# Designing a minibinder against endoribonuclease YbeY

The target was endoribonuclease YbeY from Gemmatimonadota, or possibly one domain of it.

Target sequence: MTSSATASSARSSARTPRTRTADPRSAVTVAGRRLPLPAARVRAVVEAVLRGERRAAQLSVTFVGRDRMRRLNAEYKGHDRPTDVLAFALPLPGGGLAGDVYVCAWVAAREAARRRLPARQELVRLVVHGTLHVLGWDHPEDDTRERSPMWRRQERYVARLA

Starting minibinder: MKSELEKILEKLEKKLEEAKKVKDLEDREDVLQEIYFLLEDVAQKYPDINEKLRKAFEEYDKADDKKGEAFEKALDVVIEIKEKMIEKLKKQ

Predicted structure:
Amino acid sequence: MTSSATASSARSSARTPRTRTADPRSAVTVAGRRLPLPAARVRAVVEAVLRGERRAAQLSVTFVGRDRMRRLNAEYKGHDRPTDVLAFALPLPGGGLAGDVYVCAWVAAREAARRRLPARQELVRLVVHGTLHVLGWDHPEDDTRERSPMWRRQERYVARLA
Amino acid sequence: MKSELEKILEKLEKKLEEAKKVKDLEDREDVLQEIYFLLEDVAQKYPDINEKLRKAFEEYDKADDKKGEAFEKALDVVIEIKEKMIEKLKKQ
Repeated sequence: MTSSATASSARSSARTPRTRTADPRSAVTVAGRRLPLPAARVRAVVEAVLRGERRAAQLSVTFVGRDRMRRLNAEYKGHDRPTDVLAFALPLPGGGLAGDVYVCAWVAAREAARRRLPARQELVRLVVHGTLHVLGWDHPEDDTRERSPMWRRQERYVARLA
Repeated sequence: MKSELEKILEKLEKKLEEAKKVKDLEDREDVLQEIYFLLEDVAQKYPDINEKLRKAFEEYDKADDKKGEAFEKALDVVIEIKEKMIEKLKKQ
């Protein structure tokens, strides 16, 4: 902590009127019949992102198969195909935040194989990615996506957590 | 003291026994997915295993109309991978 920044200068911009994450009201639930990572590992990843972002949230991370992901993606994004991750944020009364992250391990494994990367690393990346989306991060949809601030933030977590 | 390869092989044998009992198509795919992640560290170390694992999952992924038959073919490849892991243990 820098003494000159304790109250005011640790911030990059004007303060927004929202709930700070100093209150430990975060809760992380992990679900799925056949988890591709231990639930404790997934919780630790989400918790590390929440701490690094200085935010509190009630998050669920659910691992789903291709058929369920296809149905979710069709219902919410209008695409009749499975995707690797879907994330939904729900602001709560009183300034709280809830969110749901759905991860399709099959799609993640296929993408990791194509890129010659460890599949577990790709799963961690998707959990981080979904968590950042719930917290309000976004990125362009075009070829500059991997140069976005969100992508750079994501990869720093992946490098530490994977 | 068990090596990492031995630990993975023990888990693989349990998963193969489970795979023989699974009848629901979604559960079958889930078991194959678990096997893929279980074998990831082995595949990263041994290129011959990596090639077989990737090819087996590509062939299963392409099999839209015959998932039951494709599942059995993928399990046959996983059994071949198991035998290769045993060979590598004998060389340690």

Every structure and binding outcome described here was computed, not measured.

## The surface around the target's Arg66 and Trp106

We began with Glu29→Phe in the binder's second helix, which shifted predicted binding sharply for the worse. Glu29 had formed a salt bridge with the target's Arg66 and rested against its Trp106. With phenylalanine there was no reliable pose to inspect, but trading a charge for a bulky ring probably suited the arginine poorly. The starting design remained the incumbent, the best design so far, on which each new variant was built and against which it was judged.

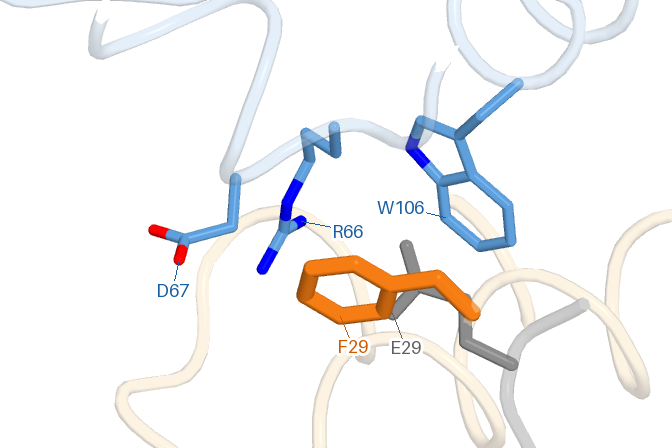
Glu29→Phe near the target's Arg66, Asp67 and Trp106, with the old side chain in gray, the new one in orange and target residues in blue. Throughout, dashed lines are the polar contacts of just the one model drawn; the text follows the consensus of the predictions, so the two can differ.

Phe57→Ile, in the third helix, seemed inconsequential for predicted binding. The phenylalanine had lain against the target's Trp106, whereas isoleucine touched its Arg110. The binder's Tyr36 meanwhile moved from the target's Ala109 to Trp106, perhaps making up the difference. The incumbent stayed.

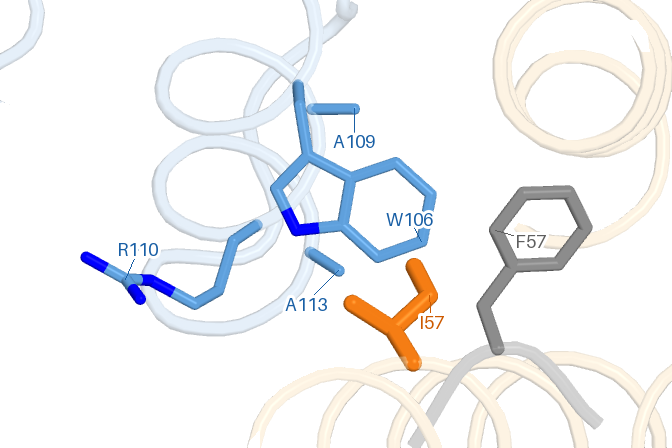
Phe57→Ile with the target's Trp106, Ala109, Arg110 and Ala113.

For Phe57→Leu, the prediction was essentially no change in affinity. Leucine kept the contact with the target's Trp106 and added Arg110. In this background, a smaller hydrophobic side chain could apparently stand in for the ring, though it offered no reason to switch.

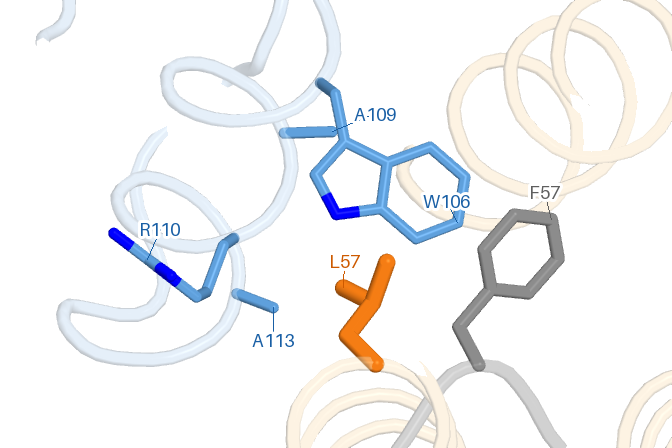
Phe57→Leu with the target's Trp106, Ala109, Arg110 and Ala113.

The variant containing Glu29→Gly was predicted to bind more loosely and was set aside. Lacking a side chain, glycine lost the salt bridge to the target's Arg66 and only grazed Trp106. Farther along, the binder's Phe37 and Glu40 lost hydrogen bonds to the target's Arg120. Since both adding and removing bulk had hurt, the glutamate's charge and reach looked important.

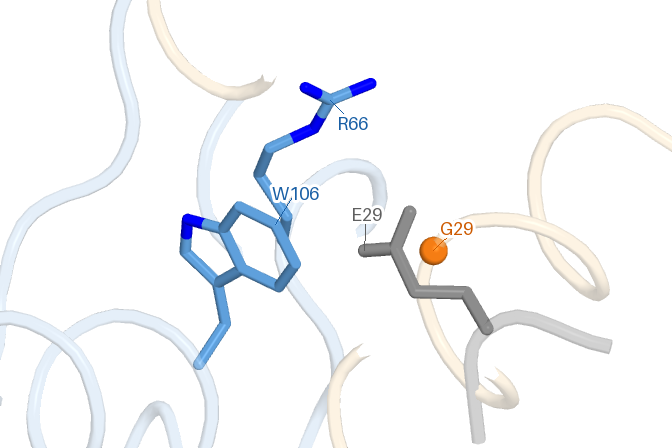
Glu29→Gly with the target's Arg66 and Trp106.

Our model estimated that Tyr36→Phe, in the second helix, boosted binding. Tyrosine had leaned on the target's Ala109, while phenylalanine settled against Trp106. The binder's Glu40 also picked up the target's Ala113 and its Gln44 reached Leu117, although a few other contacts disappeared. Removing the hydroxyl plausibly made the ring a better fit for this nonpolar patch. This variant became the incumbent.

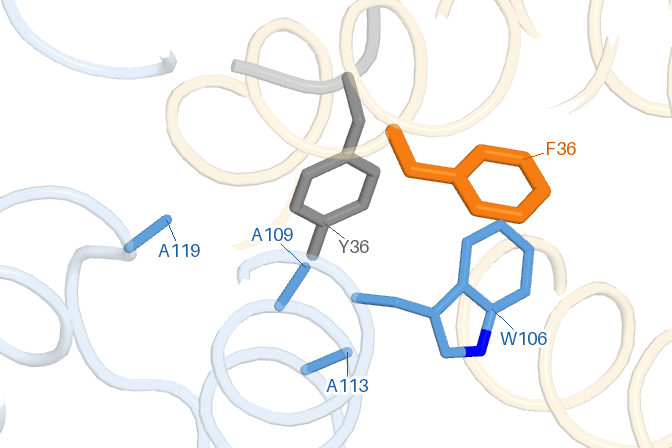
Tyr36→Phe with the target's Trp106, Ala109, Ala113 and Ala119.

Placed in that new incumbent, Leu32→Ile moved predicted binding strongly in the unfavorable direction. Leu32, one turn from Phe36, had also nestled against the target's Trp106, and the variant gave no trustworthy pose. Isoleucine branches closer to the backbone, which may have disturbed the packing or the helix, but we had no contacts to confirm that.

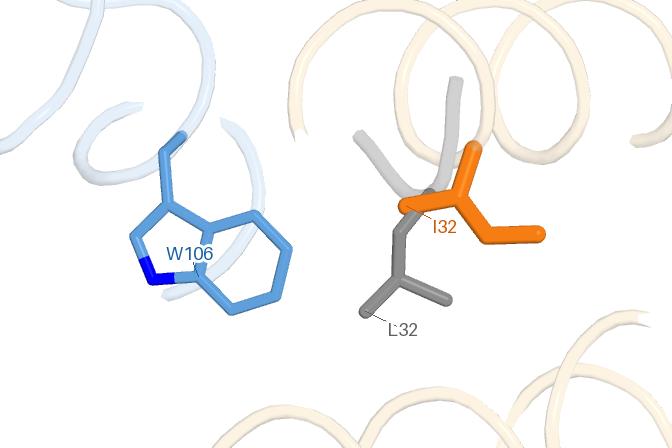
Leu32→Ile beside the target's Trp106.

Next door, Gln33→Tyr appeared highly unfavorable to predicted binding. Glutamine had fitted against the target's Ala105 and Trp106 while hydrogen bonding to the Trp106 backbone. Again the model could not place the binder with confidence. A rigid ring was probably too large for the spot and unable to reproduce that bond. We kept both Leu32 and Gln33.

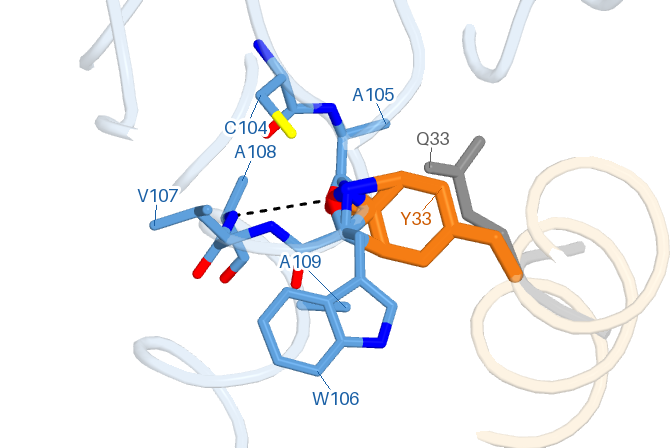
Gln33→Tyr with the target's stretch from Cys104 to Ala109, including Ala105 and Trp106.

## The first helix and the target's Arg34

For Glu18→Tyr, the predicted outcome was a loss of affinity. From the binder's first helix, Glu18 had made a salt bridge with the target's Arg34, which tyrosine merely brushed. A like-charge encounter between the binder's Lys15 and that arginine also vanished, but this evidently did not compensate. Glu18 stayed.

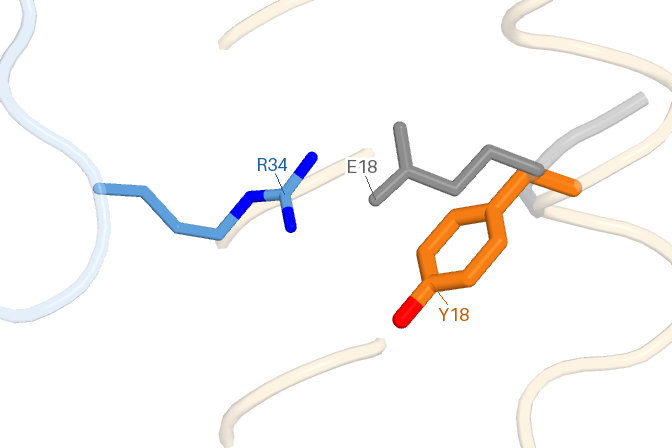
Glu18→Tyr beside the target's Arg34.

## The third helix and the loop beyond it

The sequence containing Phe57→Leu, now alongside Phe36, bound more loosely in the prediction and was dropped. In this incumbent, Phe57 spanned the target's Trp106, Ala109, Arg110 and Ala113, and leucine held only Trp106 and Arg110. Notice that the same mutation had been neutral earlier. The ring now covered more of the target's helix, so there was presumably more to lose.

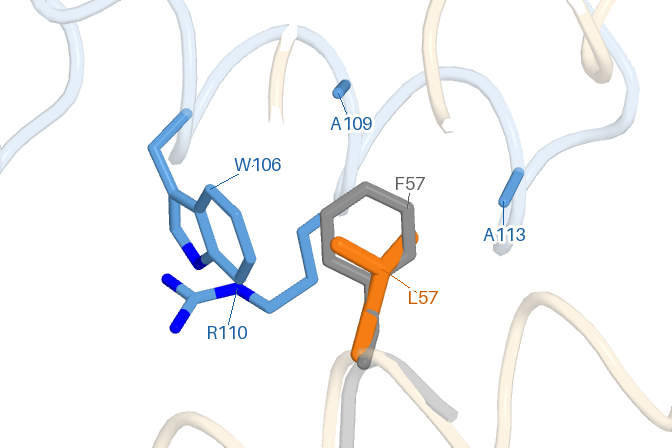
Phe57→Leu in the Phe36 background, with the target's Trp106, Ala109, Arg110 and Ala113.

We estimated that Asn50→Trp did not appreciably change binding. Asparagine had hardly reached the target's Ala113 and Arg116, and tryptophan lay against both. However, the binder's Gln44 lost its packing with the target's Leu117 and Pro118. The gain and loss may have canceled, and Asn50 was retained.

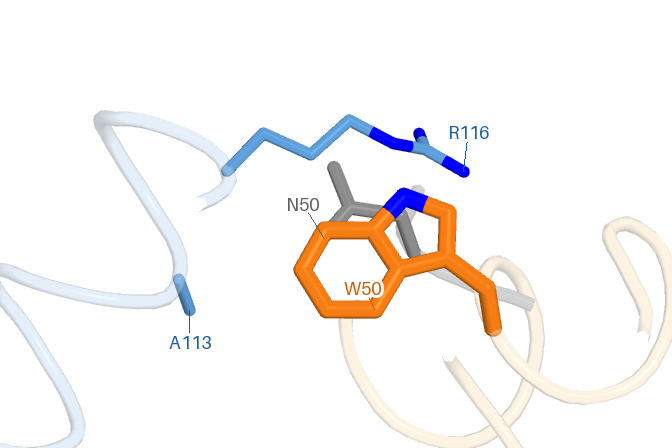
Asn50→Trp with the target's Ala113 and Arg116.

Lys67→Glu, in a binder loop, shifted predicted binding favorably and gave us a new incumbent. Neither residue made a lasting contact with the target. Elsewhere, the binder's Glu29 gained a hydrogen bond to the Arg66 backbone, and its Pro47 and Leu53 met the target's Arg116 and Ala113, respectively. Lys67 had been near the target's Arg66 in the starting design, so the charge reversal may have helped at a distance against this arginine-rich face. No direct contact explained the result.

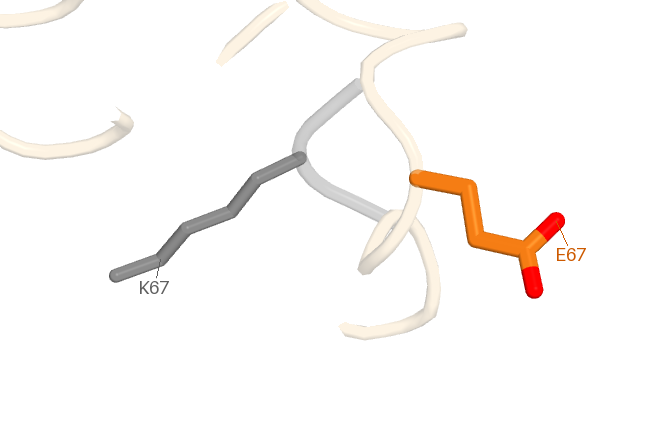
Lys67→Glu, with the old binder laid onto the new pose and no target residue close enough to be drawn.

## The backbone around the target's Leu117 and Ala119

It seemed that Glu40→Asn, in the second helix, was strongly favorable to predicted binding. Glu40 had originally formed a salt bridge with the target's Arg120, but by now it only rested on Ala113 and Ala119. Asparagine hydrogen bonded to the backbone of the target's Leu117 and Ala119 and tucked against Pro118 and Ala119. The binder's hydrogen bonding to Arg116 also changed, with Ala43 gaining a bond as Gln44 lost one.

Why might that help? An amide can both donate and accept hydrogen bonds, so a short, neutral asparagine probably matched this exposed backbone better than a charge with no partner. The new incumbent carried Phe36, Asn40 and Glu67.

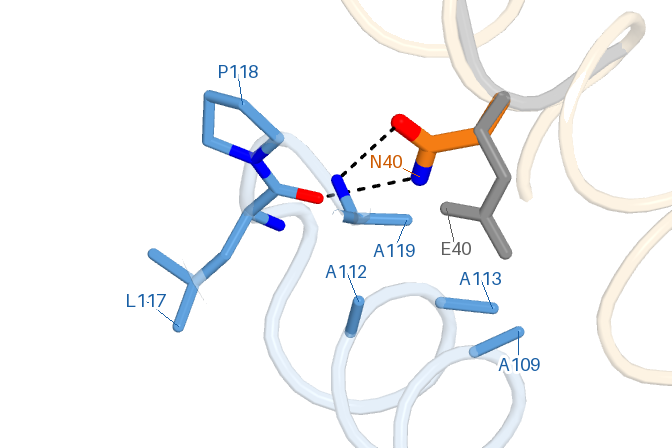
Glu40→Asn with the target's Ala109, Ala112, Ala113, Leu117, Pro118 and Ala119.

## The second helix along the target's Arg66 and Trp106

With Glu29→Asn, the prediction was a drop in affinity. By this stage Glu29 held the target's Arg66 through a salt bridge, a backbone hydrogen bond and packing, and it also touched Trp106. Asparagine exchanged all of that for a hydrogen bond to the target's Asp67. Like phenylalanine and glycine, it lacked the long acidic side chain that this site seemed to prefer, and it was not kept.

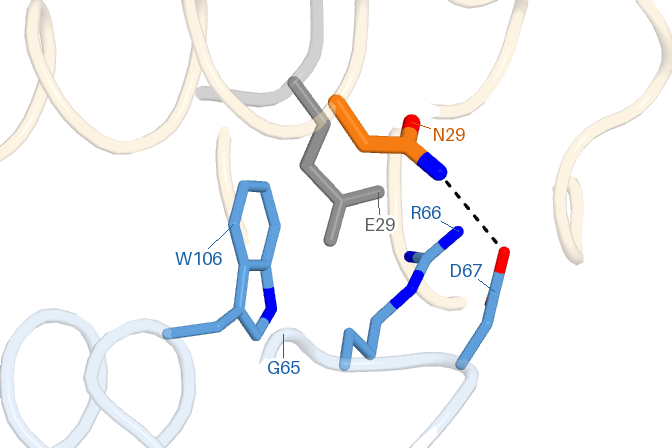
Glu29→Asn with the target's Gly65, Arg66, Asp67 and Trp106.

The variant containing Phe36→Ile was modelled to bind about as tightly as the incumbent. Isoleucine preserved the contact with the target's Trp106, with modest rearrangements elsewhere. Taken together with the tyrosine result, this suggested that nonpolar character mattered more here than an aromatic ring. Phe36 remained.

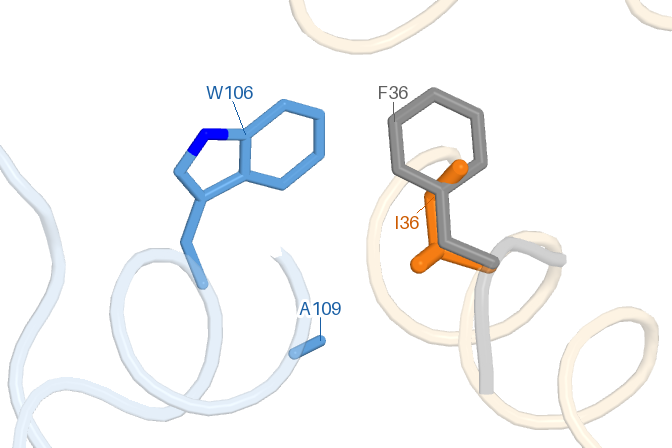
Phe36→Ile with the target's Trp106 and Ala109.

## The acidic residues facing the target's Arg34

Our model estimated that Glu34→Tyr, in the second helix, diminished binding. The binder's Glu34 had lain along the target's Arg34 and formed a salt bridge with it, while tyrosine found no stable contact. As at position 18, a ring seemed a poor substitute for an acid, and the incumbent stood.

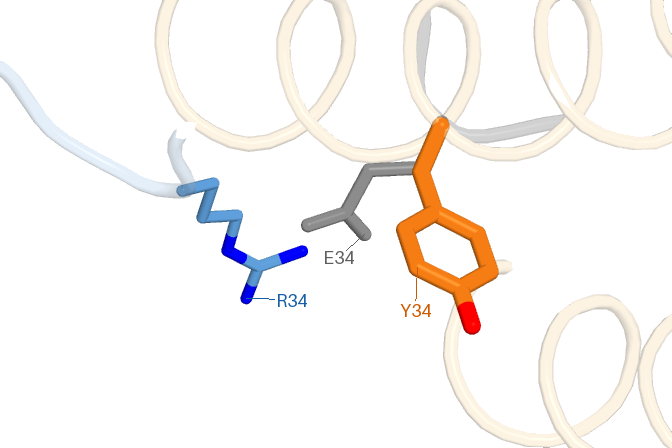
Glu34→Tyr beside the target's Arg34.

Glu18→Asp left predicted binding about where it was. The shorter aspartate lost the salt bridge to the target's Arg34, and the binder's Lys15 no longer sat close to that arginine. Tyrosine had lost the same bridge and done worse, so retaining negative charge nearby may have mattered more than the bridge itself. Glu18 was kept.

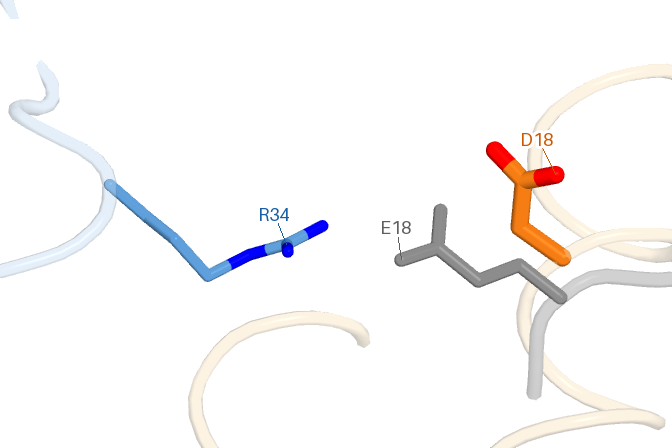
Glu18→Asp beside the target's Arg34.

## The complex as a whole

The best design overall combined Tyr36→Phe/Glu40→Asn/Lys67→Glu. Its predicted binding was far better than that of the starting design, and its interface was modelled with confidence.

Final sequence: MKSELEKILEKLEKKLEEAKKVKDLEDREDVLQEIFFLLNDVAQKYPDINEKLRKAFEEYDKADDKEGEAFEKALDVVIEIKEKMIEKLKKQ

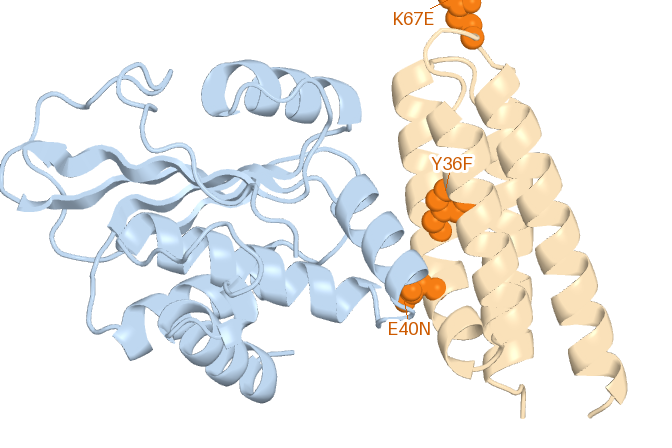
The final complex, with the target in pale blue, the binder in pale orange and the side chains that differ from the start as orange spheres.

So what did this target want? The predictions favored a snug hydrophobic cover over its Trp106 and the adjoining helix: leucine at binder position 32, phenylalanine or isoleucine at 36, and phenylalanine at 57. Gln33 added a hydrogen bond to the target's backbone, and the short amide of Asn40 added more at Leu117 and Ala119. The binder's Phe37 packed broadly between the target's Pro36 and its helical residues, although it was never varied.

Around that core, the predictions favored acids facing the target's arginines: Glu29 for Arg66, Glu34 for Arg34, and glutamate or aspartate at binder position 18. Glutamate was also preferred to lysine at position 67. The binder's Glu26, Asp27, Asp30, Asp41 and Asp61 supplied further salt bridges that went untested.

The predictions argued against aromatic rings at binder positions 18, 29, 33 and 34, glycine or asparagine at 29, isoleucine at 32, and leucine at 57 once Phe36 was in place. Extra bulk at position 50 brought no computed benefit.